The target is an Xcc1710-like domain-containing protein from Xanthomonadales, or possibly just one domain of it. Its binding site combines helix, strand and loop, with nonpolar patches bordered by charged residues.

Target sequence: MLLSLQPLQPEIGIRACTSDRVLFTSGKERRSSFYLGRGVGVIDWPVTDCAELSVTDLDALFALTPDVILLGTGSRQQFPHAEVMAAALSRRIGLEVMDNAAAARTYNVLSGEGRQVLLAMLMDAPTAVAAS

The starting design is a 65-residue minibinder with two helices: NNGNYTREEKIAIIERVLAKLPDFYERLIAMLEEVSGGDPSIAEAARERWKKADAYFRDVLASLQ

Predicted starting complex, target first:
């Protein structure tokens, strides 16, 4: 229906999120870290571990001037280093940290409501996850 | 399950985010105070962010109702 006030092409969302992959509503998947936003698409993100996340890893996301970044840190919420949180605070961008399942659900809601939100999802060790 | 959430499911998702904000921000503030050597400006920035995050997600709830 061409009378919709929504974008003419579907916004990419998260169809499924498991410990080792994300399936998008486009039918594509990722097994490694990515970020996603309205009008941005799914972008490879070369960060595998929250403990290694640096301020410079967020530069591209900050440059998009979102209202909020949803940071998915894996199967559990993990805190980035204090300097990462401080950098987001100094830029007055919301950096909201969650486990990946929560981040995916929250992104779907916010993006579906037309909000300027980015999802940055950490997915570690996609090819050789050692069992402990 | 993108775009197929019921209105009630969307509300529950955002309510869960709101419910977790106090614990998250209290832990963030404690961490920042510890590493900053007592610089009050970083803790105050985090408290202001907490207010803005709460307001943001409450605004999302309002738009869903």
């Amino acid at each position: 229906m061409l009378l919709s006030l929504q974008p003419l092409q579907p916004e990419i969302g998260i169809r499924a999120c498991t410990s080792d992959r994300v399936l998008f509503t486009s039918g594509k998947e990722r097994r490694s870290s990515f970020y996603l936003g309205r009008g941005v698409g799914v972008i490879d993100w070369p960060v595998t571990d929250c403990a290694e996340l640096s301020v410079t890893d967020l530069d591209a996301l900050f440059a998009l001037t979102p209202d909020v970044i949803l940071l998915g840190t894996g199967s559990r919420q993990q805190f980035p280093h204090a300097e990462v949180m401080a950098a987001a605070l100094s830029r007055r961008i919301g950096l909201e940290v969650m486990d990946n399942a929560a981040a995916a659900r929250t992104y779907n809601v916010l993006s579906g409501e037309g909000r300027q939100v980015l999802l940055a999802m950490l997915m570690d060790a996609p090819t050789a996850v050692a069992a402990s | 399950n993108n775009g197929n959430y019921t209105r009630e499911e969307k509300i529950a998702i955002i309510e869960r985010v709101l419910a977790k904000l106090p614990d998250f921000y209290e832990r963030l503030i404690a961490m920042l105070e510890e590493v900053s050597g007592g610089d009050p400006s970083i803790a105050e920035a985090a408290r202001e962010r907490w207010k803005k995050a709460d307001a943001y997600f409450r605004d999302v709830l309002a738009s869903l109702q």

All structures and binding outcomes here are computed predictions, not assay results. Each mutant is made from, and compared with, the current lead, meaning the best design so far. Swapped residues always belong to the binder, and the partners they contact belong to the target.

Q: Asn1 grazes target Arg15, and Val35 in the first helix rests on Ala82. What does p.Asn1Gln/p.Val35Leu do?

A: It is predicted to weaken binding. Gln1 has no lasting partner and Leu35 only brushes Ala82. Binder Arg27 and Ser63 lose hydrogen bonds, and binder Leu28 leaves Phe79. The longer leucine may fit poorly, though the swaps are not tested separately.

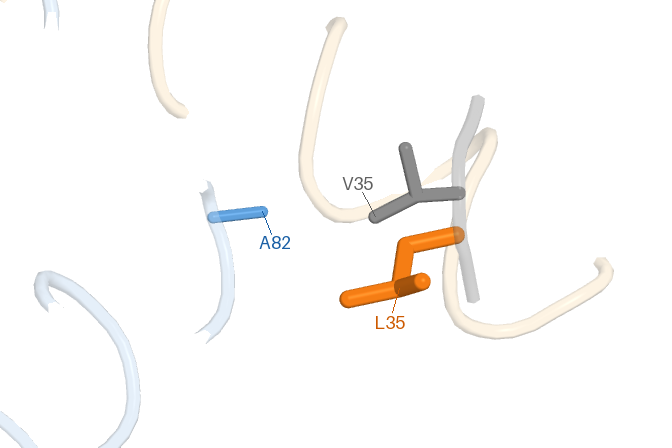
p.Val35Leu beside target Ala82, with old side chains gray, new ones orange and target residues blue in the close-ups. These views use one predicted model apiece and draw its polar contacts as dashes; the discussion ignores those that don't recur across predictions.

Q: In the second helix, Ala45 skims Leu89, while Val60 lies against Leu110 and Arg115. How does p.Ala45Glu/p.Val60Met fare?

A: Predicted affinity is about unchanged, and the starting design stays. The binder adopts another pose, where Glu45 forms a salt bridge with Arg105 and Met60 has no stable contact. The new charge pair may offset lost packing.

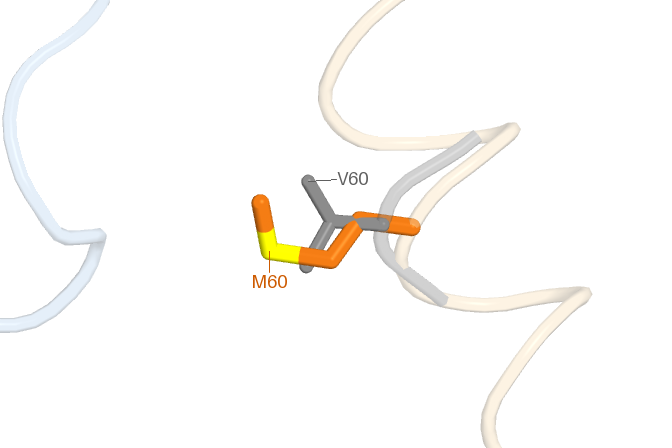
p.Val60Met, with no target residue near enough to draw.

Q: Phe57 packs against Glu96 and Leu110, close to Val60 on Leu110 and Arg115. What follows from p.Phe57Pro/p.Val60Leu?

A: Predicted affinity decreases sharply, and no reliable pose emerges. Proline removes the aromatic ring and cannot donate a backbone hydrogen bond, so it plausibly disrupts both the packing and the helix.

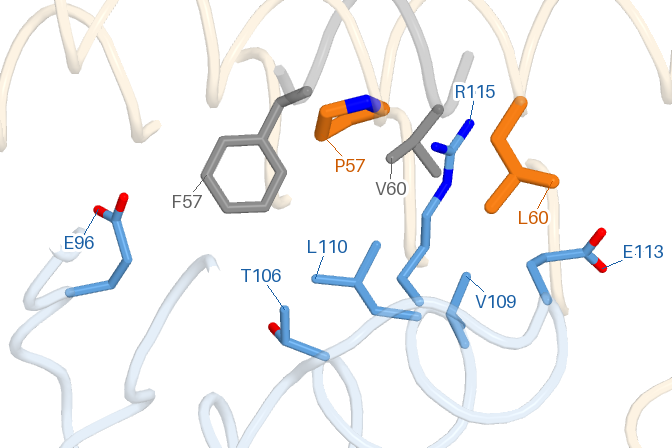
p.Phe57Pro/p.Val60Leu near target Glu96, Leu110 and Arg115.

Q: Tyr5, in the opening loop, lies across Arg105, Asn108 and Val109, and Phe57 covers Glu96 and Leu110. What about p.Tyr5Met/p.Phe57Val?

A: This mutant scores far below the current lead and cannot be placed with confidence. Two broad rings disappear together, and neither replacement is likely to cover the same surface.

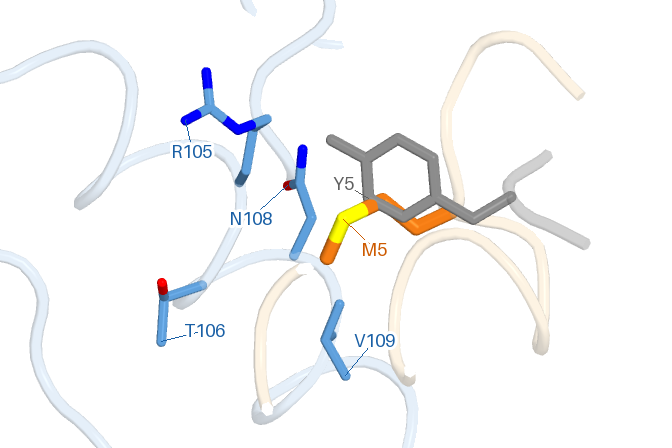
p.Tyr5Met beside target Arg105, Asn108 and Val109.

Q: Phe24 contacts Phe79, Met85 and Val97, and Asp59 pairs with Arg115. Val60 touches Leu110 and Arg115, and Leu64 touches Glu113. What is the effect of p.Phe24Glu/p.Asp59Ser/p.Val60Ile/p.Leu64Asn?

A: The set is predicted to diminish binding. In a changed pose, Glu24 meets Leu89 and the other three have no steady partners. A charge facing the nonpolar patch and a lost salt bridge could both disfavor the original arrangement.

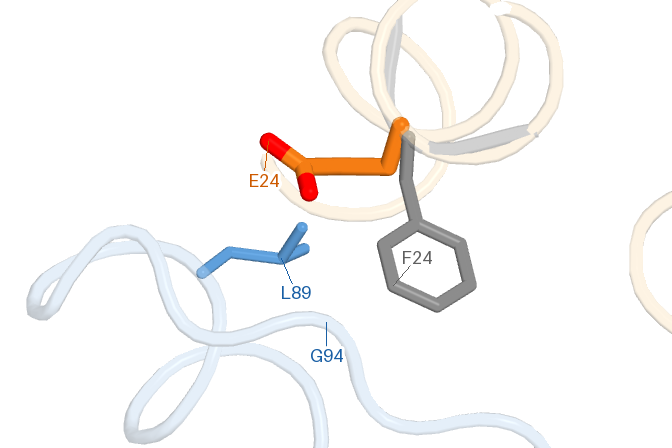
p.Phe24Glu with target Leu89 and Gly94.

Q: Asn2 has no regular partner, Lys10 touches Val109 and pairs with Glu113, Ile13 sits on Arg105 and Val109, and Tyr25 hydrogen-bonds to Glu96. How does p.Asn2Ser/p.Lys10Val/p.Ile13Thr/p.Tyr25Arg compare?

A: It is predicted to bind more weakly. The binder repositions, with Thr13 on Ala82 and the other new residues unengaged. Losing the isoleucine's packing and the tyrosine's hydrogen bond may be responsible.

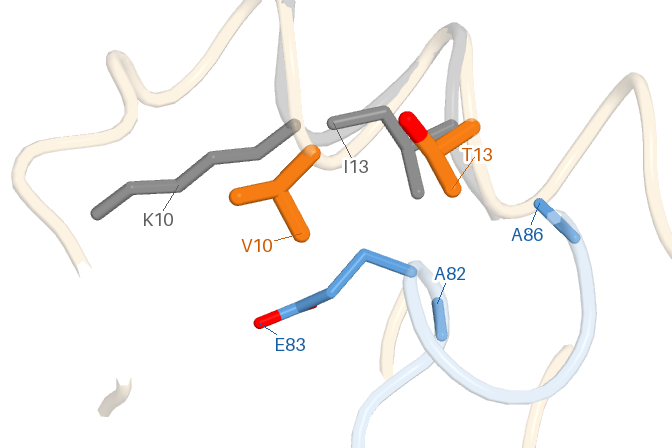
p.Lys10Val/p.Ile13Thr with target Ala82, Glu83 and Ala86.

Q: Met31 nestles against Phe79 and Ala82, and Ala53 only just reaches Glu96. What happens with p.Met31Trp/p.Ala53His?

A: Predicted affinity decreases steeply, with no dependable pose. Both side chains grow, so crowding is a reasonable guess, but either could be the cause.

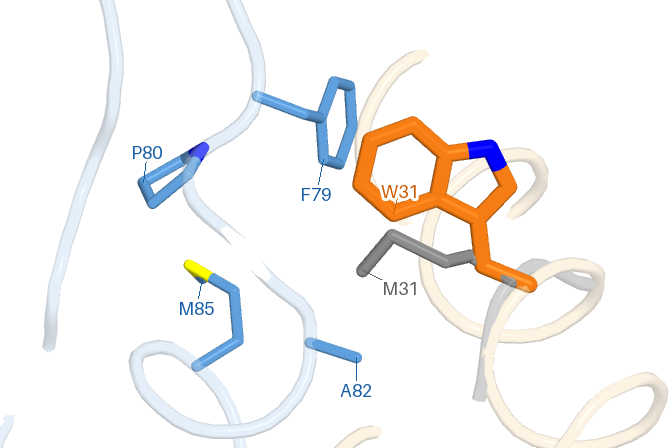
p.Met31Trp beside target Phe79, Pro80, Ala82 and Met85.

Q: Ala45 lightly touches Leu89, and Arg49, a helical turn away, lies on Leu89 and Gly94. What does p.Ala45Gly/p.Arg49Trp bring?

A: The pair is predicted to boost binding greatly, and this mutant becomes the current lead. Trp49 spreads over Leu89, Arg92, Ile93 and Gly94 and hydrogen-bonds to the Leu89 backbone, while Gly45 remains marginal. The indole probably suits this surface by combining a broad nonpolar face with a hydrogen-bond donor, although the glycine may contribute.

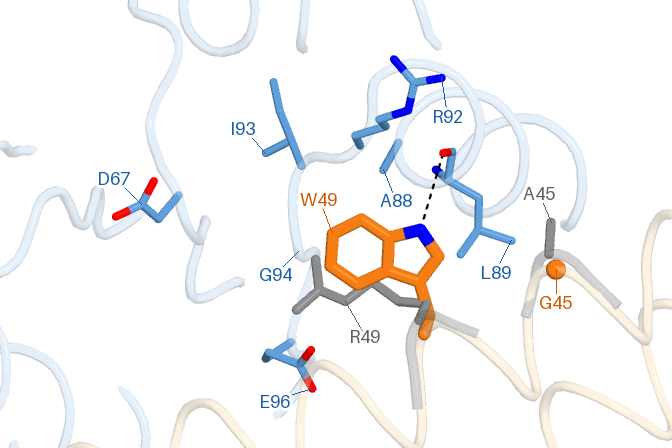
p.Ala45Gly/p.Arg49Trp near target Leu89, Arg92, Ile93 and Gly94.

Q: Lys20 has no steady partner, Trp49 covers Leu89 and Arg92 to Gly94, Tyr56 rests on Val68 and Leu110, and Ser63 grazes Glu113 and Arg115. What comes of p.Lys20Leu/p.Trp49Arg/p.Tyr56Phe/p.Ser63Arg?

A: The mutant is predicted to bind much more weakly. Leu20 meets Leu89, Arg49 touches Met98 and pairs with Glu96, Phe56 moves to Phe79, and Arg63 is unengaged. Binder Val17, Leu28 and Met31 also lose contacts. This rearrangement fits an anchoring role for tryptophan, without isolating it.

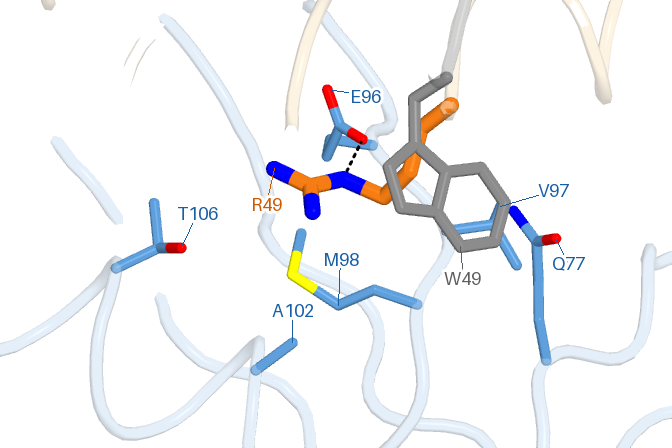
p.Trp49Arg with target Glu96, Val97 and Met98.

Q: Lys10 contacts Val109 and Glu113, and Phe24 contacts Phe79, Met85 and Val97. Ser36, in the connecting loop, is free, and Tyr56 touches Val68 and Leu110. Where does p.Lys10Ser/p.Phe24Leu/p.Ser36Tyr/p.Tyr56Phe land?

A: Predicted affinity increases, making this the current lead. Ser10 keeps Val109 but not the salt bridge, Leu24 packs against Gln77 and Phe79, Tyr36 reaches Ala82 and Ala86, and Phe56 adds Arg115. Binder Tyr25 and Met31 gain packing too. Wider coverage may outweigh the lost charge pair, but no single swap can be credited.

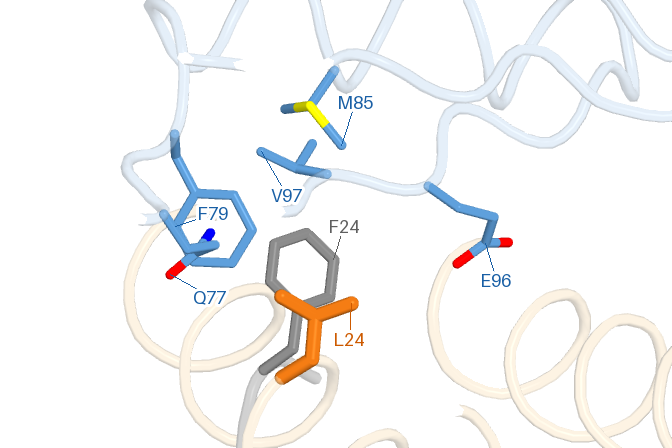
p.Phe24Leu among target Gln77, Phe79, Met85 and Val97.

Q: Ala53 brushes Glu96, and Phe56 lies on Val68, Leu110 and Arg115. What results from p.Ala53Asn/p.Phe56Tyr?

A: This mutant scores below the current lead. Asn53 skims Gly94 and Glu96, and Tyr56 adds Asp67. Binder Trp49 trades Arg92 for other contacts, while binder Leu24 loses Gln77 and Leu28 loses Phe79. The extra polar bulk may nudge the helices out of place.

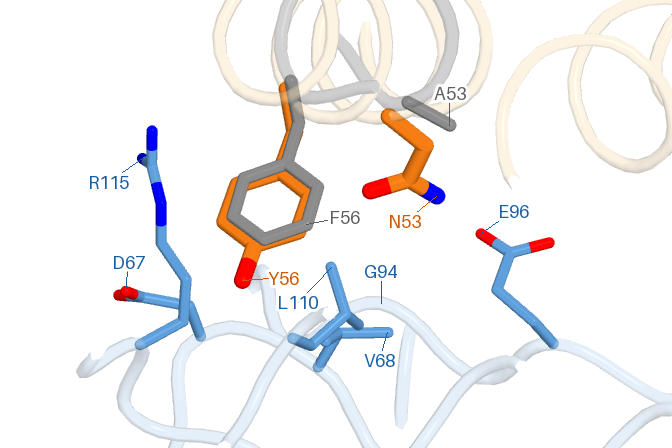
p.Ala53Asn/p.Phe56Tyr near target Asp67, Val68, Gly94 and Glu96.

Q: Tyr5 sits on Arg105, Asn108 and Val109, Tyr25 on Glu96, Tyr36 on Ala82 and Ala86, and Leu64 on Glu113. What does p.Tyr5Thr/p.Tyr25Phe/p.Tyr36Arg/p.Leu64Asp do?

A: It is predicted to weaken binding severely, leaving no credible pose. The swaps remove tyrosine hydrogen bonds to Asn108 and Glu96 and put an acid near Glu113, any of which could matter.

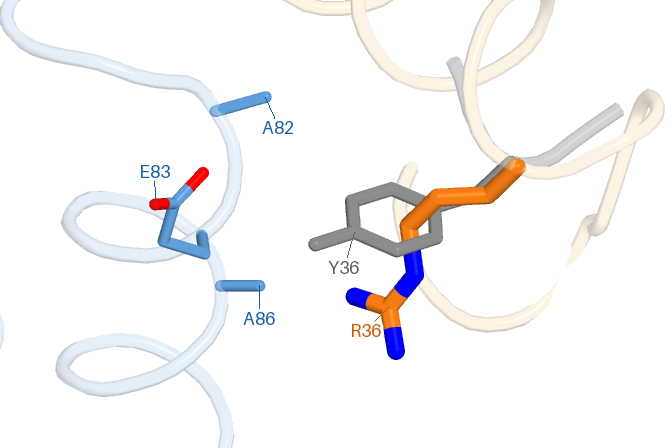
p.Tyr36Arg beside target Ala82, Glu83 and Ala86.

Q: Ala46 makes slight contact with Leu89, and Ser63 hydrogen-bonds to Glu113 and Arg115. How does p.Ala46Asp/p.Ser63Tyr perform?

A: Predicted affinity decreases substantially. Asp46 presses against Leu89, and Tyr63 lies on Glu113 without the serine's hydrogen bonds. Binder Lys52 and Phe56 gain contacts, while Leu24 loses one. Placing a carboxylate against leucine while giving up two polar partners is probably costly.

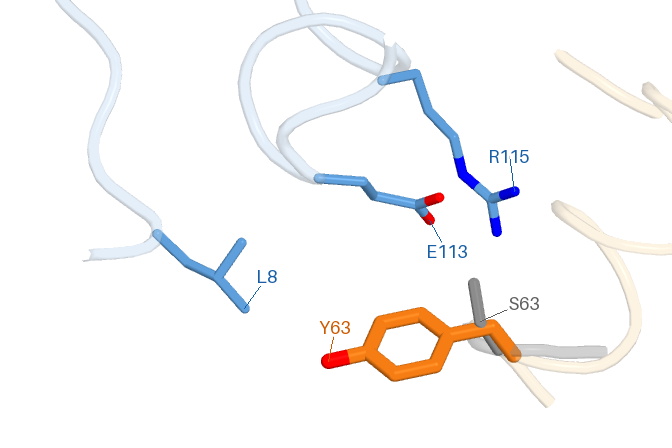
p.Ser63Tyr with target Leu8, Glu113 and Arg115.

Q: Tyr36 covers Ala82 and Ala86, and Ala53 sits at the edge of Glu96. What about p.Tyr36Leu/p.Ala53His?

A: These swaps are predicted to diminish binding. Leu36 makes no lasting contact and His53 meets Gly94. Binder Leu32 gains Ala86, but Tyr25 and Leu28 lose packing. Leucine may lack the ring's reach, and position 53 may have little spare room.

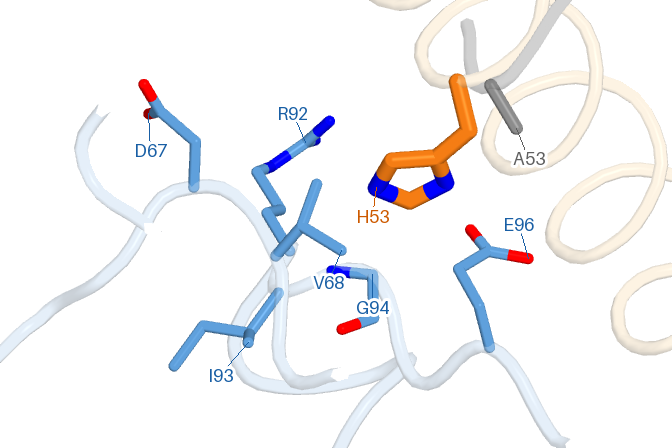
p.Ala53His near target Gly94 and Glu96.

Q: Asn1 has no stable partner, and Ser10 touches Val109. What is the outcome of p.Asn1Val/p.Ser10Trp?

A: The mutant scores far below the current lead, and its placement is uncertain. Position 10 has held both flexible lysine and small serine against Val109, so a wide, rigid indole may not fit there.

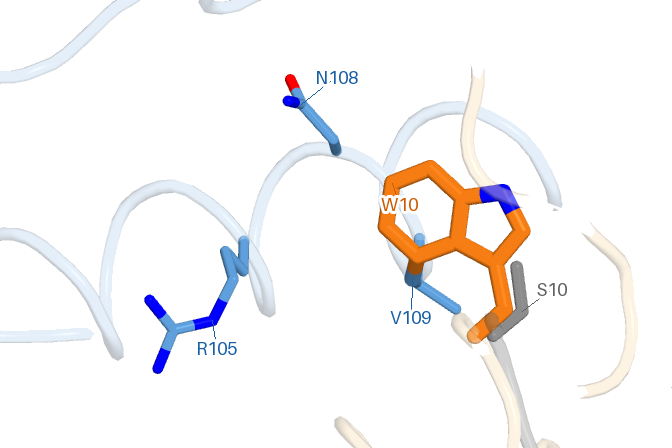
p.Ser10Trp beside target Arg105, Asn108 and Val109.

Q: Gly3 is free of steady contacts, while Met31 touches Phe79, Ala82 and Met85. How does p.Gly3Phe/p.Met31Tyr turn out?

A: Predicted affinity holds about level, so the current lead stays. Phe3 reaches Ile12, Gly13 and Asn108. Tyr31 contacts Phe79, His81 and Ala82 and hydrogen-bonds to the backbone of Pro80 and Ala82, but gives up Met85. The contacts do not explain why these additions bring no clear gain.

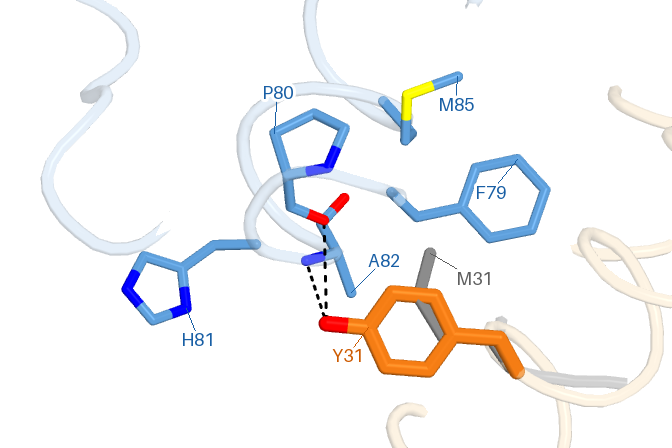
p.Met31Tyr among target Phe79, Pro80, His81 and Ala82.

Q: Ile13 packs against Arg105 and Val109, and Asp59 forms a salt bridge with Arg115. What follows from p.Ile13Asp/p.Asp59His?

A: The mutant is predicted to bind far more weakly, with no trustworthy pose. Although Arg105 is nearby, aspartate probably cannot replace nonpolar packing on Val109, and histidine lacks the negative charge that suits Arg115.

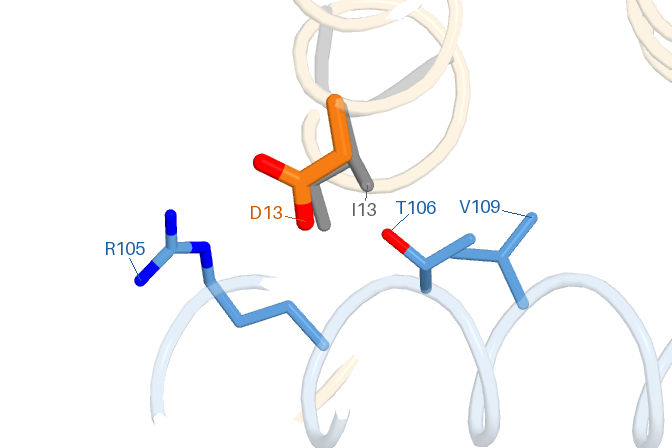
p.Ile13Asp beside target Arg105, Thr106 and Val109.

Q: Tyr5 hydrogen-bonds to Asn108, Arg27 hydrogen-bonds to Gln77 and touches Phe79, Phe56 covers Val68, Leu110 and Arg115, and Asp59 pairs with Arg115. What happens with p.Tyr5Phe/p.Arg27Trp/p.Phe56Tyr/p.Asp59Tyr?

A: Predicted affinity decreases heavily, and no convincing pose is found. Three polar interactions are at stake while bulk is added, so the damage may be shared.

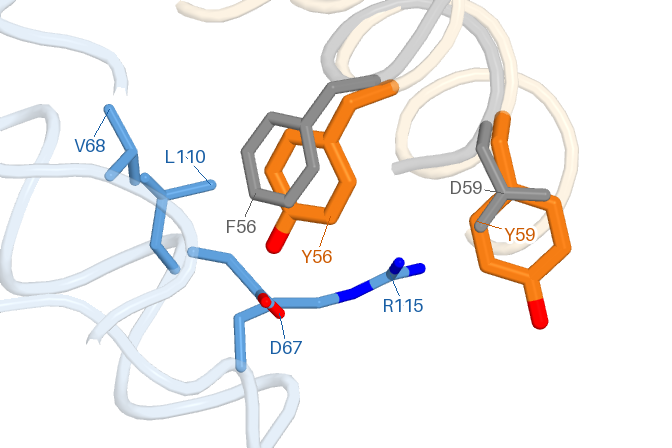
p.Phe56Tyr/p.Asp59Tyr near target Asp67, Val68, Leu110 and Arg115.

The best design overall carries p.Lys10Ser/p.Phe24Leu/p.Ser36Tyr/p.Ala45Gly/p.Arg49Trp/p.Tyr56Phe. It is predicted to bind much more tightly than the start, with a confidently modelled interface.

Final sequence: NNGNYTREESIAIIERVLAKLPDLYERLIAMLEEVYGGDPSIAEGAREWWKKADAFFRDVLASLQ

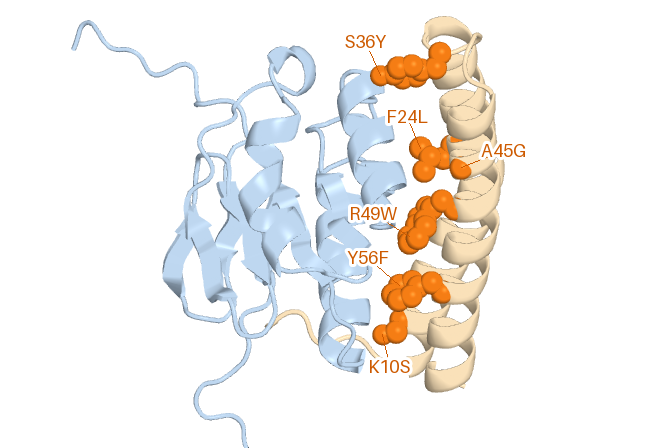
The final complex, with the target pale blue, the binder pale orange and side chains that differ from the start as orange spheres.

The predictions favor broad nonpolar coverage of this target, edged with polar contacts. Binder position 49 appears to suit tryptophan, which spans target Leu89 and Arg92 to Gly94 and, in the final model, hydrogen-bonds to Glu96. Binder Leu24, Leu28, Met31, Val35 and Tyr36 cover the patch around target Phe79, Ala82, Met85 and Ala86. Binder Tyr5, Ile13 and Ile14 gather on target Val109, and binder Phe56, Phe57 and Val60 on target Leu110.

Around these patches, the predictions favor keeping binder Tyr25 for target Glu96, Arg27 for Gln77, an acid at 59 for Arg115, and serine at 63 for Glu113 and Arg115. They argue against charges at binder positions 13, 24 and 46, a large ring at 10, anything bulkier than alanine at 53, proline in the second helix, and loss of the aromatic side chains at 5, 36, 49 and 57. Because every mutant combines swaps, these single-position preferences remain inferences.